Reading the interface of a minibinder against ribosomal protein uL18

Let us begin with one arginine. It sits in a helix of our target, the bacterial large ribosomal subunit protein uL18, and the binder meets it with a backbone hydrogen bond, a negative charge and an aromatic ring, much of the chemistry an arginine can use. All the structures and outcomes we discuss are computed predictions, and none has been checked by experiment.

Here is the target: MLKKESRNEQRLRRHKRVRTKVSGTPECPRLDVFRSNANIHAQVIDDVNGHTLVSASSVDMKLENGGNIEAAKKVGEEVAKRALEKGIKNVVFDRGGYIYTGRVKALAEAAREAGLEF

And here is the starting design, an 85-residue minibinder: DEFMDKLIKRLLKNIRKLGVDVSEDMVEELVDQGVDSYERNGPYVDPYSYIIGFIQDYTYVEAGIDYDFARKYFKRVVKEFLAEQ

Predicted complex (target, then binder):
Amino acid sequence: MLKKESRNEQRLRRHKRVRTKVSGTPECPRLDVFRSNANIHAQVIDDVNGHTLVSASSVDMKLENGGNIEAAKKVGEEVAKRALEKGIKNVVFDRGGYIYTGRVKALAEAAREAGLEF
Amino acid sequence: DEFMDKLIKRLLKNIRKLGVDVSEDMVEELVDQGVDSYERNGPYVDPYSYIIGFIQDYTYVEAGIDYDFARKYFKRVVKEFLAEQ
């Protein structure tokens, strides 16, 4: 008889899975992105010193609608411009376990178009 | 657990009502990604706001569902689900 794994067992296995952590340095800091149903945020982080070097968000930029593709593009462009103003050109993009689609992809592409390299 | 299974099935049903082809395993992944985001980013918003955000991205990519429509739609789905519990 084949043993069927429960949904809870599947979820626990995924939570226990060791995930490769992307780590940023002062020379190549980490571009981190998170979002909710209404807003999107980007940070460039020096994990060695524990500092956020630059950030941009749909909240910070006071975008009327922070929850769509257009907002993601604007935040990506802005975080890249802020990073470049501080001499930060090379980053490591944190792709963790997130699905790389929609707003996250739009943000990343806009950041690349604005001059950020990753 | 039974609560999470019920939530996943309710979300699955409602994603499919919009004409979006999706598996139960994919919905579970979207929910798990939302919970992980909540745990990493703390209480900036409630965990359902993160989950809905992942669903918005999925339905936009797969079927072109408008982000503002999907936000309103799934906020109602979650609100009704929670009221039933």
């Amino acid at each position: 008889m084949l043993k069927k794994e429960s949904r809870n067992e599947q979820r626990l296995r995924r939570h226990k899975r060791v995930r490769t952590k992307v780590s940023g340095t002062p020379e190549c800091p980490r571009l981190d992105v998170f979002r909710s149903n209404a807003n999107i945020h980007a940070q460039v982080i020096d994990d060695v010193n524990g500092h956020t070097l630059v950030s941009a968000s749909s909240v910070d930029m006071k975008l009327e609608n922070g929850g769509n593709i257009e907002a993601a593009k604007k935040v990506g462009e802005e975080v890249a411009k802020r990073a470049l103003e501080k001499g930060i050109k090379n980053v490591v993009f944190d792709r963790g376990g997130y699905i790389y689609t929609g707003r996250v992809k739009a943000l990343a592409e806009a950041a690349r178009e604005a001059g950020l390299e990753f | 657990d039974e609560f999470m299974d019920k939530l996943i099935k309710r979300l699955l049903k409602n994603i499919r009502k919009l004409g979006v082809d999706v598996s139960e395993d994919m919905v579970e992944e979207l929910v798990d990604q939302g919970v992980d985001s909540y745990e990493r980013n703390g209480p900036y918003v409630d965990p359902y706001s993160y989950i809905i955000g992942f669903i918005q991205d999925y339905t936009y990519v797969e079927a072109g569902i408008d982000y503002d429509f999907a936000r309103k739609y799934f906020k109602r789905v979650v609100k009704e689900f929670l009221a039933e519990q």

That arginine is the target's R103, and its partners are the binder's G53 and D57 in helix 3 and Y67 in helix 4. The binder's helix 2 runs past the target's F34, Y98 and I99 and offers acidic side chains to its R7, R14 and R19. We compare each variant with the current lead, the best design so far, beginning with this one.

Take N41H, in the binder's helix 2. It ranks better and becomes the current lead. The asparagine rests against the target's F34, and histidine keeps that contact while adding a hydrogen bond to the target's D32. A polar ring plausibly suits a spot with both an aromatic and an acidic neighbour. Elsewhere, binder E29 gains a salt bridge to target R17.

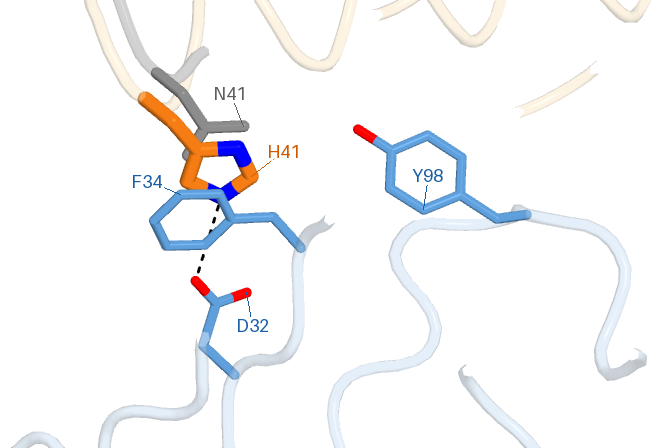
N41H, with the old side chain in gray, the new one in orange, and target residues D32, F34 and Y98 in blue. Each close-up shows one of several predicted models, with close polar atoms joined by dashes; the discussion ignores those that don't recur across predictions.

In helix 4, the substitution R71P underperforms in silico. The arginine lies along the target's N37 and A38, whereas proline only grazes N37. Binder D57 also loses its contact with target G102 and its hydrogen bond to the backbone of target R103. Proline has little reach and can strain a helix, and either may contribute.

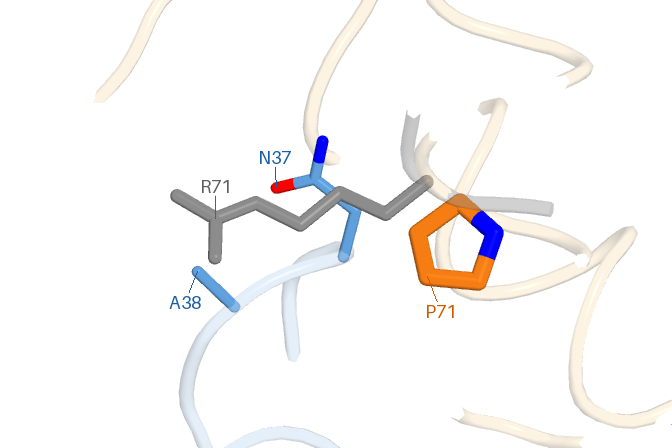
R71P beside target residues N37 and A38.

Back in helix 2, D36F gives a poorer predicted binder. In the current lead, the aspartate sits against the target's Y98 and hydrogen-bonds to it. Phenylalanine cannot make that bond and leans on the target's H15 instead. Binder S37 picks up a hydrogen bond to Y98, but this apparently does not compensate, and binder D57 loses touch with target G102.

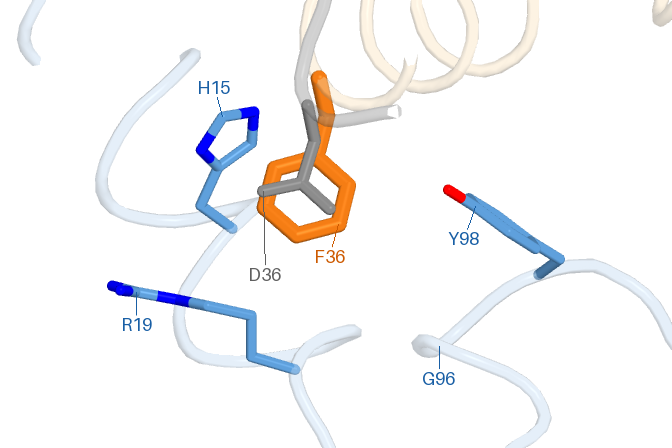
D36F among target residues H15, R19, G96 and Y98.

Now consider G53L, in helix 3. It ranks far worse. The glycine hydrogen-bonds through its backbone to the target's R103, and with leucine there the binder cannot be placed reliably on the target. The likely reason is space: where a backbone approaches this closely, a side chain may have nowhere to go.

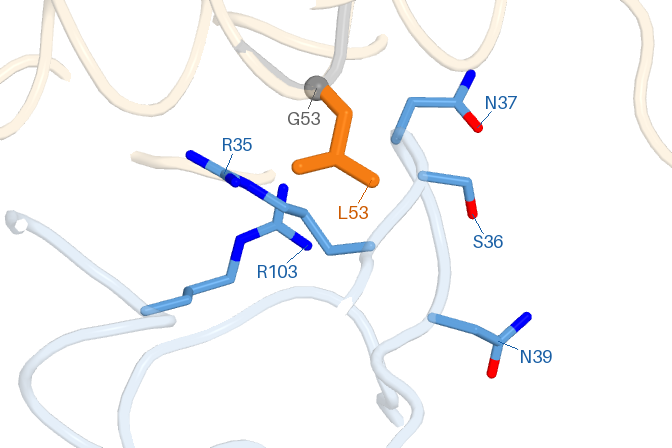
G53L laid onto the earlier design's pose, with target residues R35, S36, N37, N39 and R103.

Further along that helix, V61N ranks about the same, so we keep valine. Both side chains touch the target's T101, and asparagine adds a hydrogen bond to it. Binder Y67 gains a bond to the backbone of target R103, while binder E28 stops resting on target R7 and binder R40 loses a salt bridge to target D94. The gains and losses may simply cancel.

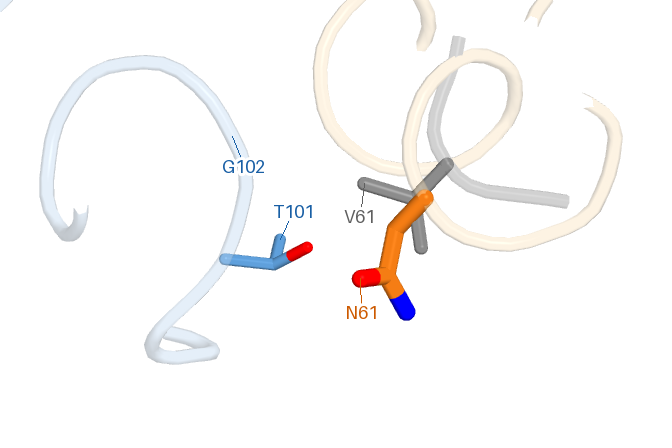
V61N next to target residues T101 and G102.

The helix 2 substitution S37A is expected to reduce affinity. Serine's backbone hydrogen bond to the target's Y98 gives way to simple packing with alanine, and the bond between binder H41 and target D32 disappears. Since alanine has the same backbone atoms, we might infer a small shift in how this stretch of helix sits.

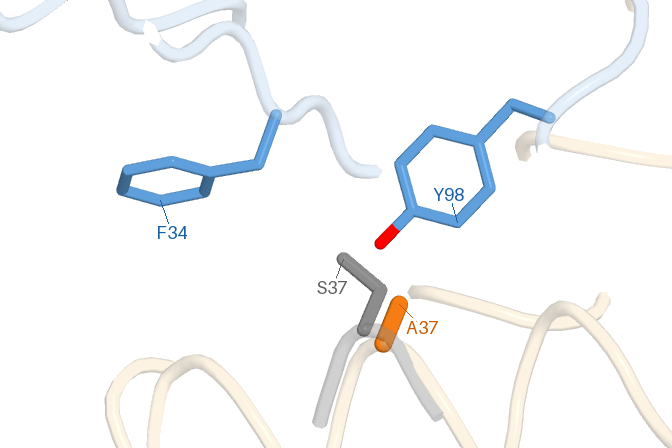
S37A with target residues F34 and Y98.

M4E/G53Y changes helices 1 and 3 together, and it is far inferior by the score. In the current lead, methionine touches the target's R7 and glycine bonds to its R103, but the variant yields no trustworthy arrangement of the complex. Crowding by tyrosine would fit what we saw with leucine, although we cannot separate the two substitutions.

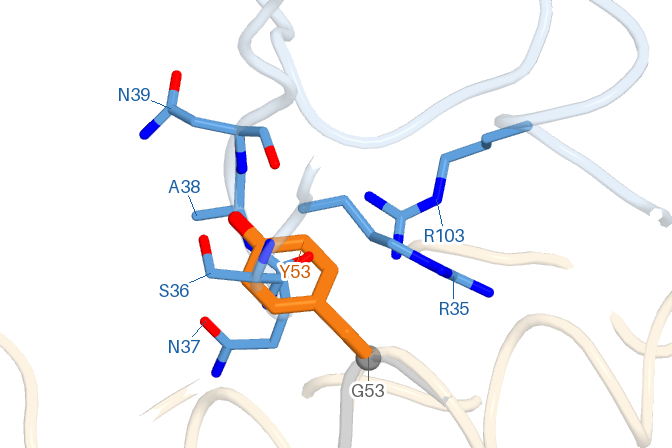
G53Y laid onto the earlier design's pose, with target residues R35, S36, N37, A38, N39 and R103.

With E29I, in helix 2, the design outperforms the current lead in silico, and we carry it forward along with N41H. Glutamate forms a salt bridge with the target's R17, while isoleucine merely brushes its R14 and I99. These contacts do not explain the gain, but they remind us that a salt bridge can be dispensable.

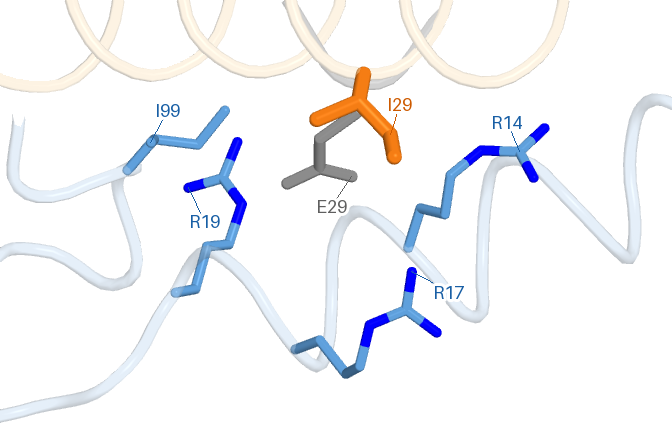
E29I among target residues R14, R17, R19 and I99.

In the same helix, R40L makes a far poorer predicted binder. Arginine pairs with the target's D94, and leucine finds no lasting partner. Binder D36 also loses its hydrogen bond to target Y98, and binder Y44 and D57 lose their packing against target F34 and R103, respectively. The long, positive side chain seems to anchor this end of the helix in a way a shorter, neutral one cannot.

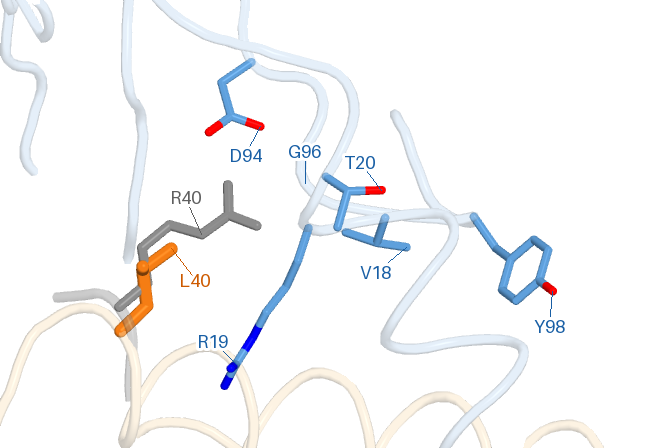
R40L with target residues V18, R19, T20, D94, G96 and Y98.

Q56M, in helix 3, leaves the ranking essentially unchanged, and glutamine stays. Methionine still lies against the target's N37 but gives up the hydrogen bond to its backbone. Meanwhile binder Q33 bonds to the backbone of target I99, binder Y44 meets target H41, and binder V61 leaves target T101. The glutamine's hydrogen bond appears replaceable, at least when packing remains.

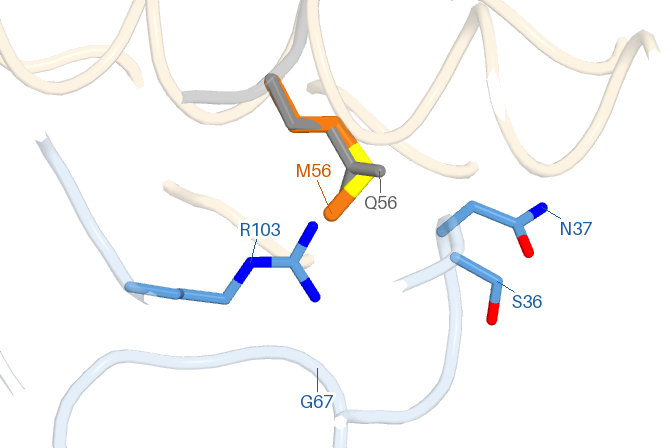
Q56M near target residues S36, N37, G67 and R103.

Returning to binder position 61, V61L ranks far worse. Valine sits against the target's T101, and the leucine variant has no dependable bound structure for us to inspect. Asparagine is tolerated here, so greasiness does not seem to be the requirement. Perhaps leucine's larger, forked end does not fit against this target loop.

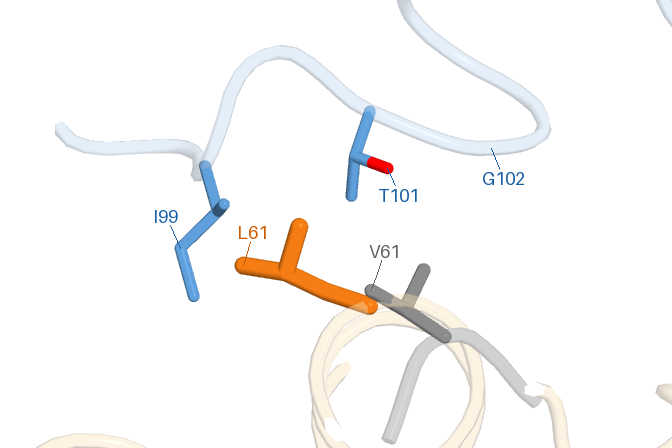
V61L beside target residues I99, T101 and G102.

R71Y, in helix 4, underperforms by a wide margin in silico. Where arginine lies across the target's N37 and A38, tyrosine leaves the placement of the whole binder uncertain. Taken with proline, this suggests that the position favors arginine's flexible reach or its charge, though we cannot say which.

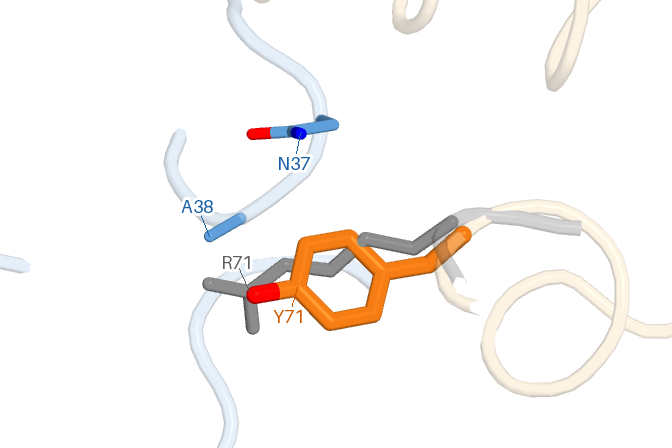
R71Y with target residues N37 and A38.

One helical turn along, K75I comes out about level with the current lead and is not kept. Lysine and isoleucine alike only skim the target's N37. The position lies at the rim of the interface, which probably explains why exchanging a charge for a hydrophobic group matters so little.

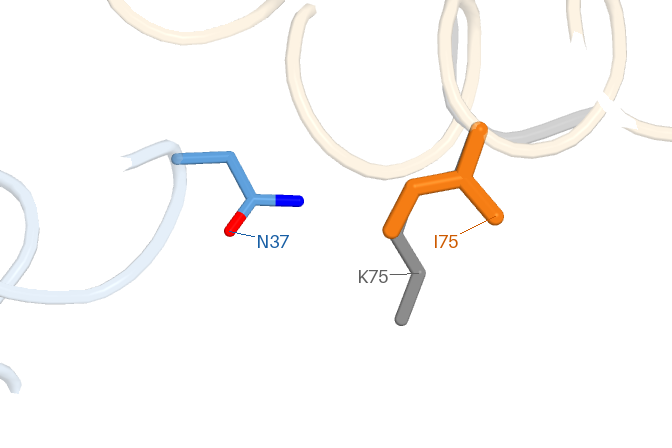
K75I near target residue N37.

In helix 3, G53T is expected to reduce affinity sharply. The current lead has glycine's backbone bond to the target's R103, while the variant settles into no convincing position. Threonine is smaller than leucine or tyrosine and is polar, so we can infer that even a modest side chain is too much here.

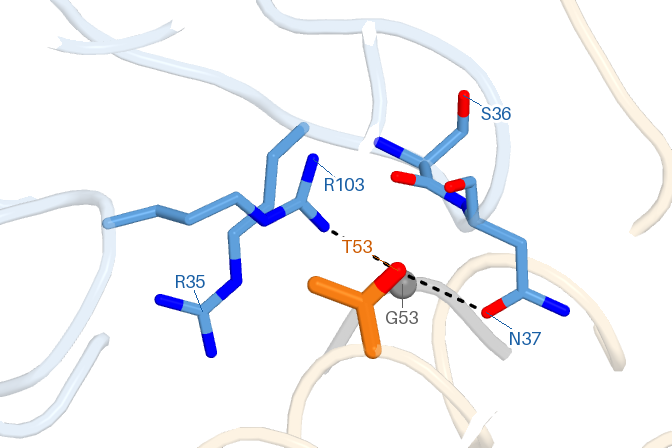
G53T among target residues R35, S36, N37 and R103.

The variant Q33W, in helix 2, is markedly inferior by the score. Glutamine rests on the target's Y98, and tryptophan extends that contact to the target's I99. But look at the neighbours: binder D36 loses its packing on Y98, binder S37 its backbone bond to Y98, and binder D57 its bond to the backbone of target R103. The large ring seems to win its contact by displacing others.

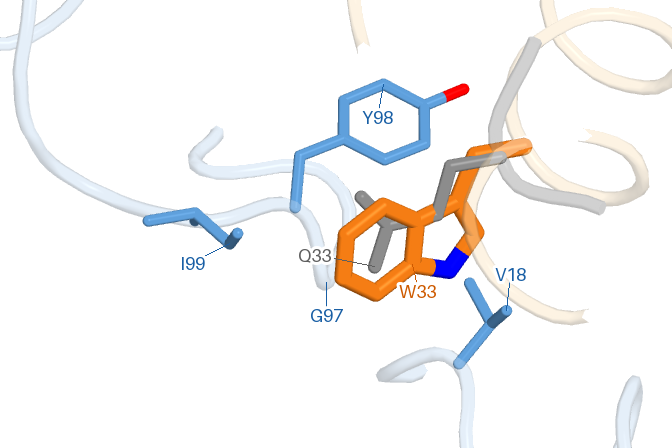
Q33W with target residues V18, G97, Y98 and I99.

Y67P, in helix 4, ranks far worse than the current lead. Tyrosine spreads over the target's N68, I69 and R103, and with proline no reliable complex emerges. Losing that broad surface is a likely cause, although proline may also distort the binder's own helix.

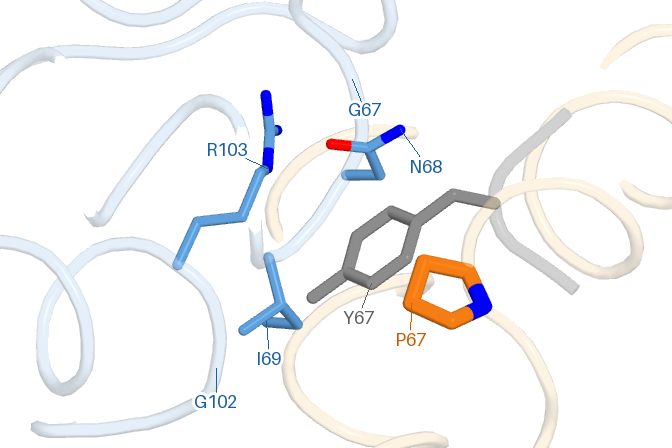
Y67P among target residues G67, N68, I69, G102 and R103.

E28Y/V45Y alters helix 2 and the loop after it, and this pair gives a better predicted binder, which becomes the current lead. At binder position 28, a salt bridge to the target's R7 is exchanged for a ring lying against its R11 and L12. At position 45, valine hardly reaches the target's S36, whereas tyrosine rests on the target's S36 and H41 and hydrogen-bonds to that histidine. Binder Y50 loses contact with target R35. Broader packing plausibly outweighs the losses, but we cannot credit either tyrosine alone.

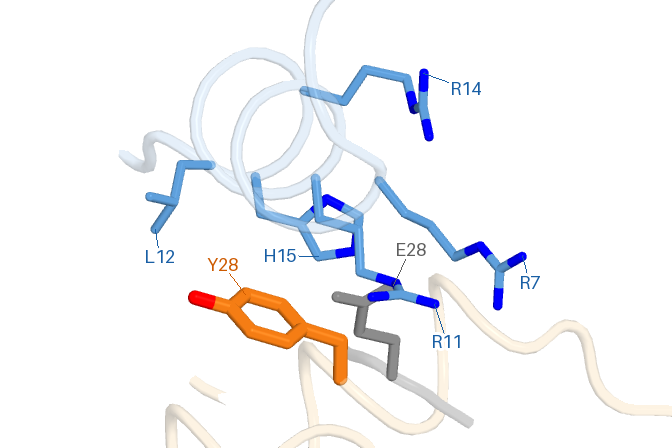
E28Y beside target residues R7, R11, L12, R14 and H15.

The best design overall therefore carries E28Y/E29I/N41H/V45Y. It ranks far better than the start, and its interface is predicted with confidence. In this complex, binder I29 lies against the target's H15.

Its sequence is: DEFMDKLIKRLLKNIRKLGVDVSEDMVYILVDQGVDSYERHGPYYDPYSYIIGFIQDYTYVEAGIDYDFARKYFKRVVKEFLAEQ

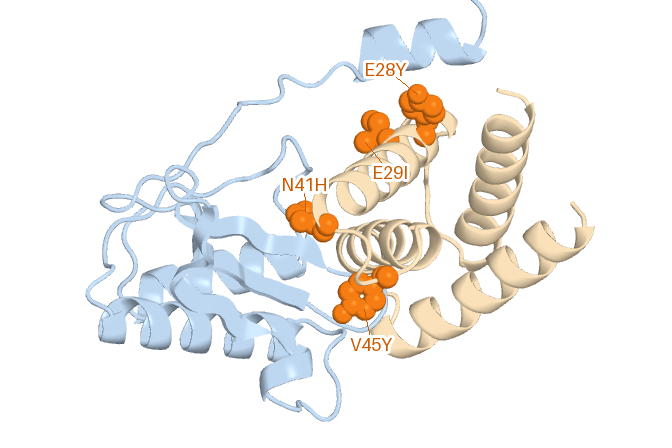
The whole final complex, with the target in pale blue, the binder in pale orange, and side chains that differ from the start as orange spheres.

So what does this target want? Around its R103, R35 and N37, the predictions favor a close approach by the binder: glycine at 53, the aspartate at 57 pairing with those arginines, a broad aromatic ring at 67 and arginine at 71. Around the target's Y98, F34, D32 and D94, they favor fitted polar side chains, namely the binder's Q33, D36 and S37, a long positive residue at 40, and a hydrogen-bonding ring at 41. They also favor isoleucine over glutamate at binder position 29, and tyrosines at 28 and 45, taken as a pair.

The binder has some freedom at 56 and 75, and position 61 accepts valine or asparagine. What the predictions advise against is adding a side chain at 53, leucine at 61, tryptophan at 33, proline at 67, proline or tyrosine at 71, and trading the polar groups at 36, 37 and 40 for hydrophobic ones. Throughout, a new contact has to be weighed against what its neighbours give up.